Mutational analysis of a nanobody against a Rhodotorula stress-response A/B barrel protein

Target, a stress-response A/B barrel domain-containing protein from Rhodotorula (possibly a single domain of it): MPPVYRVILVQYKADLDSEAKERIARGYLALAEQCKRDGQSYFTVGGGANISQEGLSGTTEQAFVVTFPSREDLDYFIRHDPVRAKYKEQIMPSFEELRVADFEENVFG

Starting nanobody, numbered sequentially rather than by an antibody scheme: QVQLQESGGGLVQPGGSLRLSCAASGTDLLLSAMGWYRQAPGKERELVASILFPDVIKYAESVEGRFTISRDNVKNTLYLQMNSLKPEDTAMYYCRDYYYKSWGQGTQVTVSS

A model of the two together, with the target as the first chain:
Amino acid sequence: MPPVYRVILVQYKADLDSEAKERIARGYLALAEQCKRDGQSYFTVGGGANISQEGLSGTTEQAFVVTFPSREDLDYFIRHDPVRAKYKEQIMPSFEELRVADFEENVFG
Amino acid sequence: QVQLQESGGGLVQPGGSLRLSCAASGTDLLLSAMGWYRQAPGKERELVASILFPDVIKYAESVEGRFTISRDNVKNTLYLQMNSLKPEDTAMYYCRDYYYKSWGQGTQVTVSS
């Protein structure tokens, strides 16, 4: 089965300082260790500050890529993971805009 | 890089209390996700409690209601308040930072029966 990716493009609310933005980002990375499915870690995540230089990024400040072994693991992350759910609830007020794409590796149609 | 230093362990009677501290130091230090673990002799290191910024907290079932994790972001210090201690809580207690992937040296907690 192909891996599944979630790409997240983040714009924070204007009133967040840089420390808060970084703490949120680092907490998101920590979910890879803290979130379990049947007692095991089931995804990896990386991310960073937007360093694009071609004027094609809009208002994106940070990006993340989450990698799941399967669609079922992505669905569990979205719908059932209690640690992720609590984290999302606490950080959602900090965002001005999120853009998300979920896709299977190399599948375009 | 971060250095973690635990303190506050010791010998206590059953039903007693201890407060563990974990002081973090380093350059460009920004704490966001931390936890307490423990390891009894001959056993695996196990999660006791974790806290993710801003306040996502998780406890092991065996300590829920008795232990409280907290942190002071100004002092870069993580705490574990341990109440109603039992002999089963006897272990070396370790602090972990999930972003820096760092462990402290540990502090021994011994609950004498």

All structures and effects described here came from computational prediction, and none was measured in a binding experiment.

The first candidate carried P54->S in CDR2 and was expected to hurt considerably relative to the parent, the best design at each stage and here the starting nanobody. The binder's P54 had rested against Q90 in a target helix, whereas the serine variant could not be placed reliably on the target. Proline restricts the backbone and offers a small nonpolar surface, so serine may have both loosened the loop and removed useful packing.

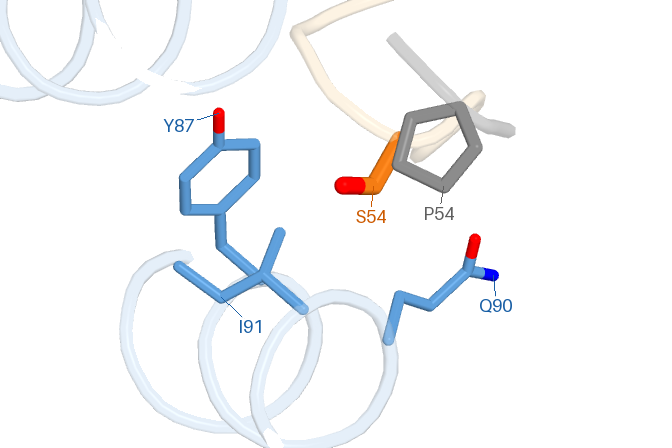
P54->S laid onto the parent's pose near target Y87, Q90 and I91, with the old side chain in gray, the new one in orange and target residues in blue. Each close-up shows one of several predicted models, with close polar atoms joined by dashes; the text goes by what most predictions agree on, which may be fewer bonds.

Combining L30->K in CDR1 with P54->N was also expected to hurt badly. The parent's L30 had packed against target E19, E22, R23 and R26, with a backbone hydrogen bond to R26. Lysine might have paired with the glutamates, but it would also have brought positive charge close to the arginines. No dependable complex emerged, and since replacing P54 had already been damaging alone, the lysine's share of the loss was unknown.

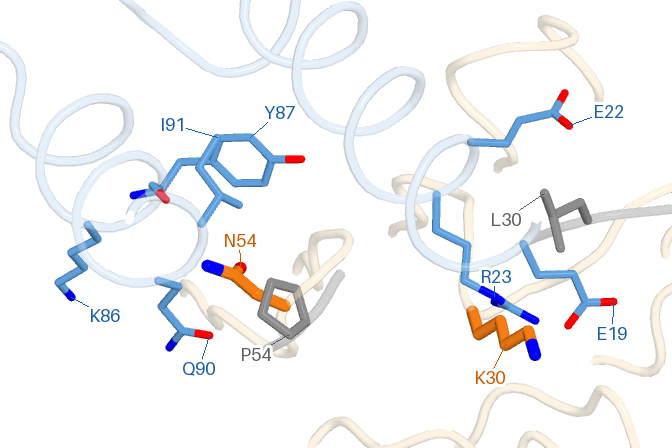
L30->K and P54->N laid onto the parent's pose, with target E19, E22, R23, K86, Y87, Q90 and I91.

A large penalty was predicted for F53->V in CDR2 together with Y98->V in CDR3. The binder's F53 had lain against target R23 and I24, while its Y98 had covered target A30, E33 and Q34 and hydrogen bonded to Q34. Exchanging both aromatic rings for valines removed nonpolar surface and the tyrosine hydroxyl at once. The binding mode became uncertain, and the two effects could not be separated.

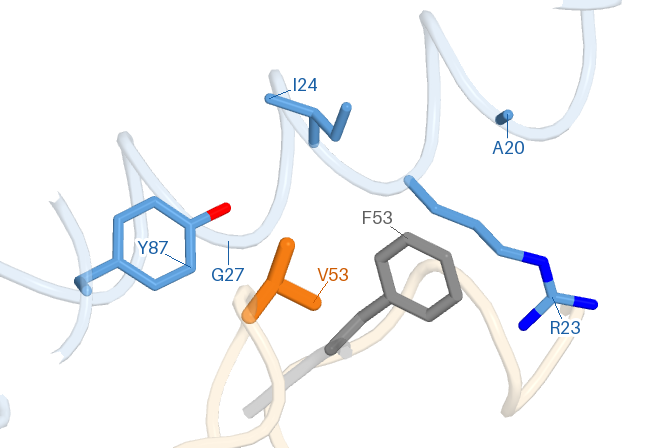
F53->V laid onto the parent's pose, with target A20, R23, I24, G27 and Y87.

The CDR1 mutation A33->P was expected to help, and this candidate became the parent. Alanine had only grazed target A30, but proline packed against target R26, G27 and A30. Glycine and alanine leave a shallow patch on a helix, which the compact proline ring appeared to fill. The neighboring contacts also shifted. The binder's L31 took up packing on target E19 and R26, its S32 gained a hydrogen bond to R26, and its L30 withdrew from target E19, E22 and R26. The benefit may therefore have come from both the ring and the repositioned loop.

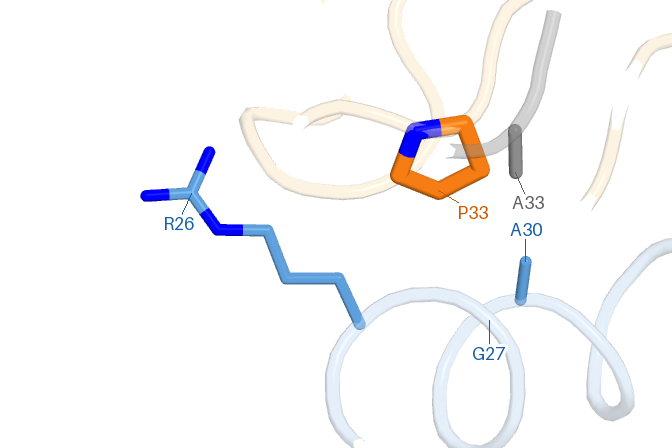
A33->P, with target R26, G27 and A30.

The next candidate paired F53->V with V56->N in CDR2. It was expected to help, and both mutations were carried forward. In this parent F53 had packed on target R23, and valine kept that contact while adding target Y87. The binder's V56 had touched target K86, Y87 and Q90, whereas asparagine engaged only Q90, through packing and a hydrogen bond of the kind two amides readily form. The gain came despite the loss of a hydrogen bond from the binder's Y37 to target Q34, and of Y98 packing on the same residue. Neither mutation could be credited alone, although valine at position 53 was evidently tolerated in this background.

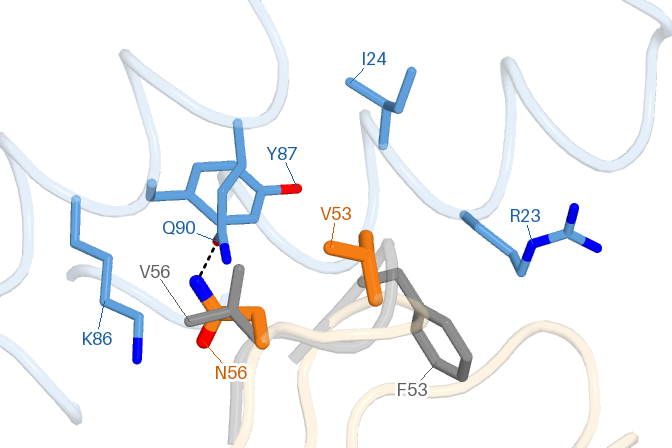
F53->V and V56->N, with target R23, I24, K86, Y87 and Q90.

Y98->F, which removed only a hydroxyl group, was expected to hurt severely. Phenylalanine still packed on target A30 and E33 and also lay against Q34, but the hydrogen bond to Q34 was gone. Because the ring remained at the interface, the result suggested that this bond mattered a great deal, perhaps by satisfying the glutamine amide where the binder covered it.

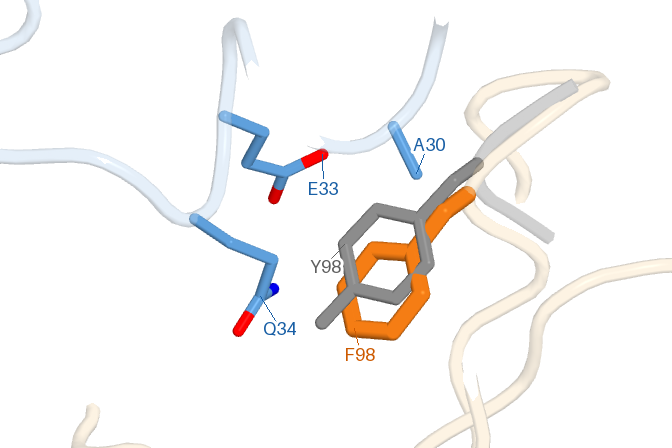
Y98->F, with target A30, E33 and Q34.

For L30->Q, the expectation was again that it would hurt greatly. By this stage the binder's L30 made only marginal contact with target E19 and R23, yet the glutamine variant had no well-defined position on the target. The contacts did not explain so large an effect. One possibility was that leucine supported the shape of CDR1 in a way that a polar side chain could not.

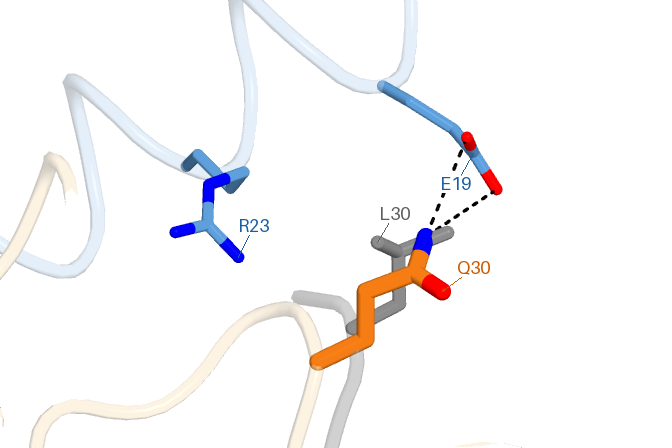
L30->Q, with target E19 and R23.

The reversion P33->A was expected to hurt substantially. The parent's proline had covered target R26, G27 and A30, and with alanine restored no trustworthy complex was obtained. The starting nanobody had formed an interface with alanine here, so the design seemed to have grown more dependent on proline after the changes in CDR2.

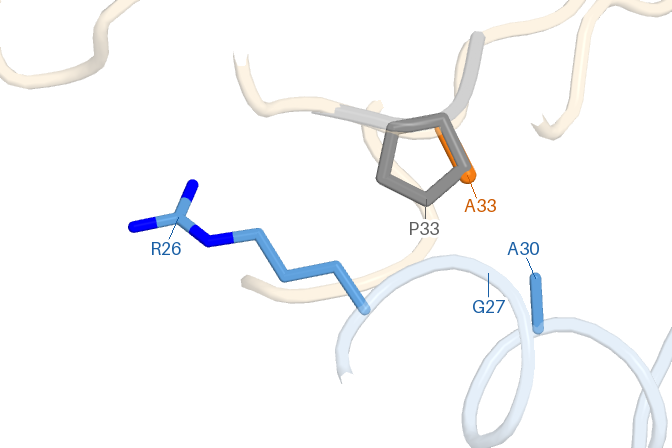
P33->A, with target R26, G27 and A30.

V53->L was expected to help and was retained in the new parent. Leucine preserved the packing of valine on target R23 and Y87 and extended it to target I24, although a backbone hydrogen bond between the binder's I57 and target K86 was lost. The longer aliphatic side chain probably made a better fit to the nonpolar surface formed by the isoleucine, the tyrosine ring and the stem of the arginine.

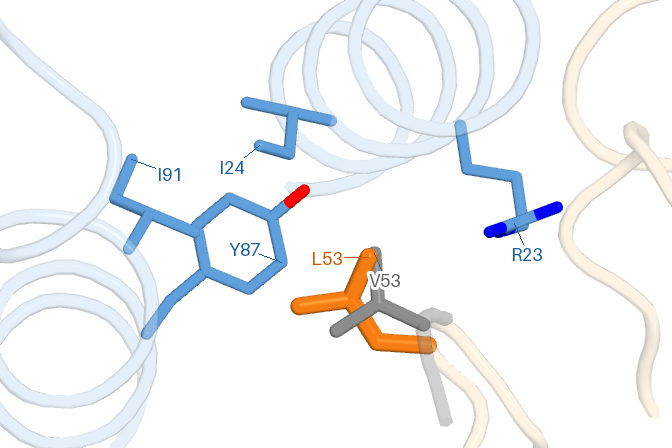
V53->L, with target R23, I24, Y87 and I91.

Two CDR2 mutations, L52->N and D55->S, were together expected to hurt markedly. The binder's L52 had packed between target Q34 and Y87, and its D55 had made a backbone hydrogen bond to target Q90. The variant could not be positioned with any certainty. Serine could in principle keep a backbone bond, which made the polar replacement of leucine the more likely cause, but an effect of D55 on loop shape was not excluded.

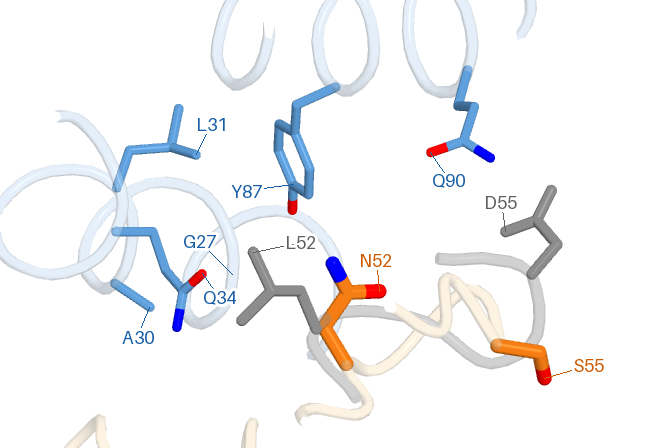
L52->N and D55->S laid onto the parent's pose, with target G27, A30, L31, Q34, Y87 and Q90.

The candidate with L30->E and the CDR3 mutation Y100->L was expected to fare far worse than the parent. Both original residues had been peripheral, with L30 brushing target E19 and R23 and Y100 brushing target R26, so direct contacts did little to explain why the predicted complex became unreliable. The result was consistent with a preference for leucine at binder position 30, but the change at position 100 may also have contributed.

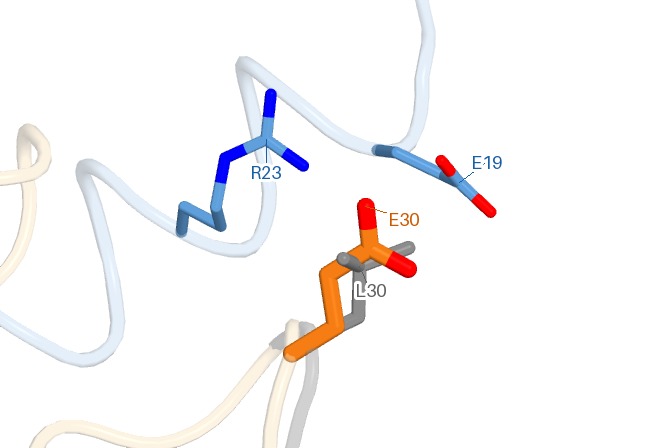
L30->E laid onto the parent's pose, with target E19 and R23.

P33->N combined with Y98->R was expected to hurt heavily. The candidate gave up the proline that sat on target R26, G27 and A30, along with the tyrosine that packed on target A30 and E33 and bonded to Q34. Arginine might have paired with target E33, but no credible binding mode was found. Both binder positions had already proved sensitive to single mutations, so either change could have been responsible.

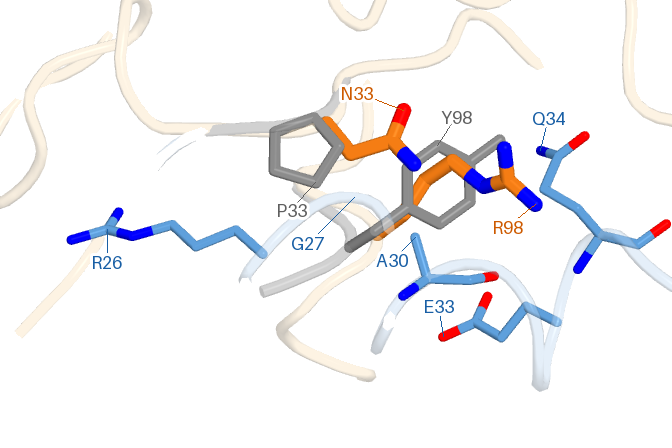
P33->N and Y98->R laid onto the parent's pose, with target R26, G27, A30, E33 and Q34.

A steep decline was also predicted for P33->F. The close fit of proline against target R26, G27 and A30 gave way to an uncertain placement of the whole binder. Phenylalanine was probably too bulky for this shallow patch, and it lacked the backbone constraint of proline. Taken with the alanine result, this suggested that nonpolar character alone was insufficient at binder position 33.

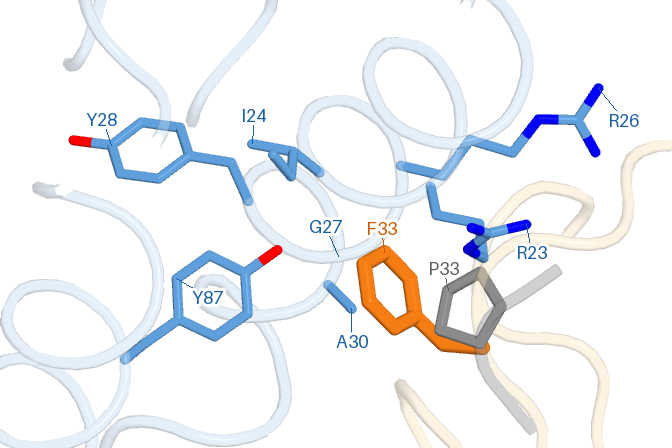
P33->F laid onto the parent's pose, with target R23, I24, R26, G27, Y28, A30 and Y87.

T27->L in CDR1 and L53->T were jointly expected to hurt by a wide margin. The binder's T27 had scarcely reached target R26, while its L53 had packed on target R23, I24 and Y87. The variant yielded no dependable interface. Threonine is close in shape to the previously tolerated valine, so its hydroxyl may have been poorly suited to this nonpolar site, although the mutation at position 27 confounded that reading.

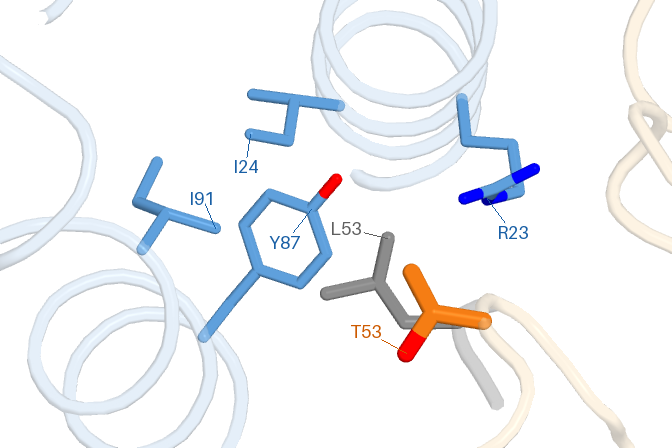
L53->T laid onto the parent's pose, with target R23, I24, Y87 and I91.

Y99->T in CDR3 was expected to hurt. Tyrosine had packed on target R26 and L29, whereas the shorter threonine reached only R26. The binder's L31 also lost its packing on target E22 and R26, and a hydrogen bond gained between the binder's S50 and target Q34 did not compensate. A large side chain at position 99 appeared necessary to cover the target's L29.

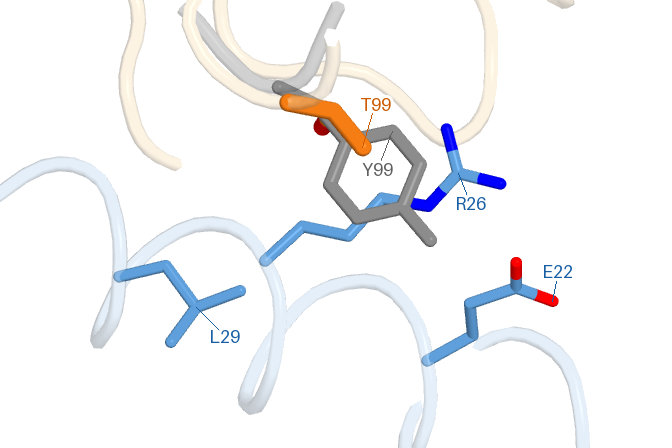
Y99->T, with target E22, R26 and L29.

K58->N in CDR2 together with Y99->F was expected to help, and this candidate replaced the parent. The binder's K58 had made only glancing contact with target Q34 and V83, but asparagine formed a hydrogen bond to target K86 and removed a positive charge from its vicinity. Phenylalanine kept the packing of tyrosine on target R26 and L29, indicating that these contacts did not need the hydroxyl. Hydrogen bonds from the binder's S50 to target Q34 and from its I57 backbone to target K86 were also recovered. The new contacts pointed toward N58, but neither mutation was tested alone.

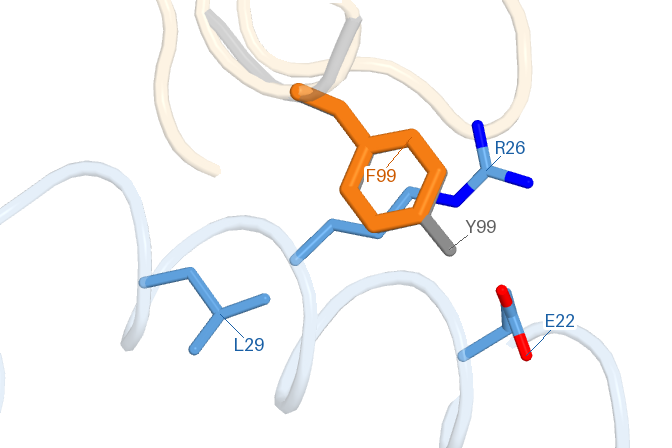
Y99->F, with target E22, R26 and L29.

S32->G in CDR1 with the reversion F99->Y was expected to hurt. The binder's S32 had hydrogen bonded to target R26, which glycine only just touched. Tyrosine packed on target R26 and L29 as phenylalanine had, and the binder's L31 gained contact with target R23. The lost hydrogen bond and a more flexible loop offered the simplest explanation, though a cost from the restored tyrosine remained possible.

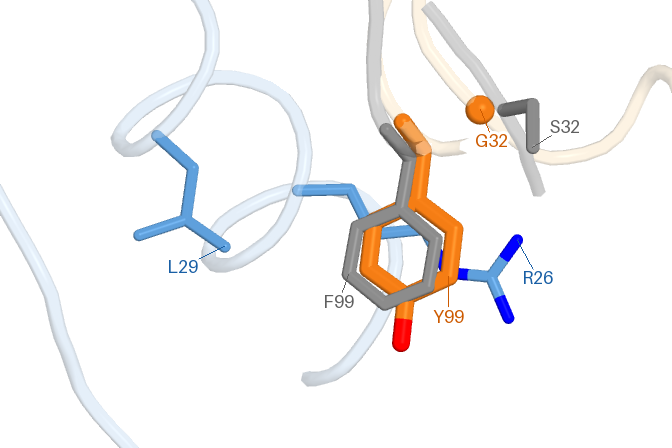
S32->G and F99->Y, with target R26 and L29.

The best design overall carried A33->P, F53->L, V56->N, K58->N and Y99->F. It was expected to be a large improvement on the starting nanobody, and its interface was predicted with confidence.

Final sequence: QVQLQESGGGLVQPGGSLRLSCAASGTDLLLSPMGWYRQAPGKERELVASILLPDNINYAESVEGRFTISRDNVKNTLYLQMNSLKPEDTAMYYCRDYFYKSWGQGTQVTVSS

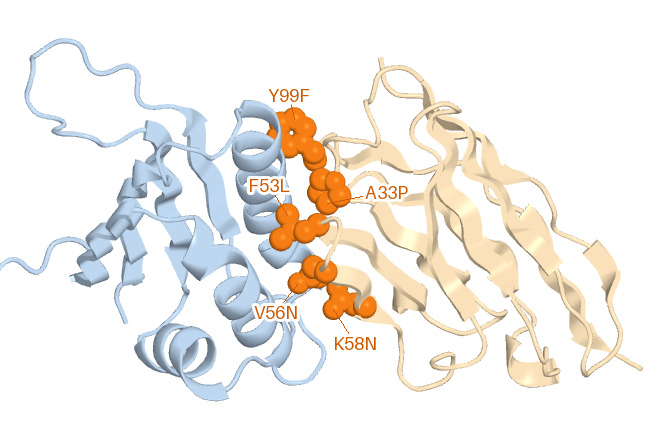
The final complex, with the target in pale blue, the binder in pale orange and the side chains that differ from the start as orange spheres.

Overall, the predictions favored a binder that covered the helical target surface from E19 to Q34 and the adjacent K86, Y87 and Q90. Single mutations gave the clearest support for proline at binder position 33 over target G27 and A30, leucine at 53 against target R23, I24 and Y87, and tyrosine at 98 bonding to target Q34. They also favored keeping the binder's P54 and L30, despite their limited contacts, and an aromatic ring at 99 against target R26 and L29.

Other features of the preferred interface were not tested individually. The binder's L31 packed on target E19, E22 and R26, and its L52 on target Q34 and Y87. Short polar side chains suited the target's polar groups, with binder S32, S50, N56 and N58 bonding to target R26, Q34, Q90 and K86, respectively, while the binder's R96 formed a salt bridge with target E33. The predictions argued against replacing either proline, removing the Y98 hydroxyl or shortening residue 99, and against polar or charged residues at binder position 30 and, less certainly, at 52 and 53.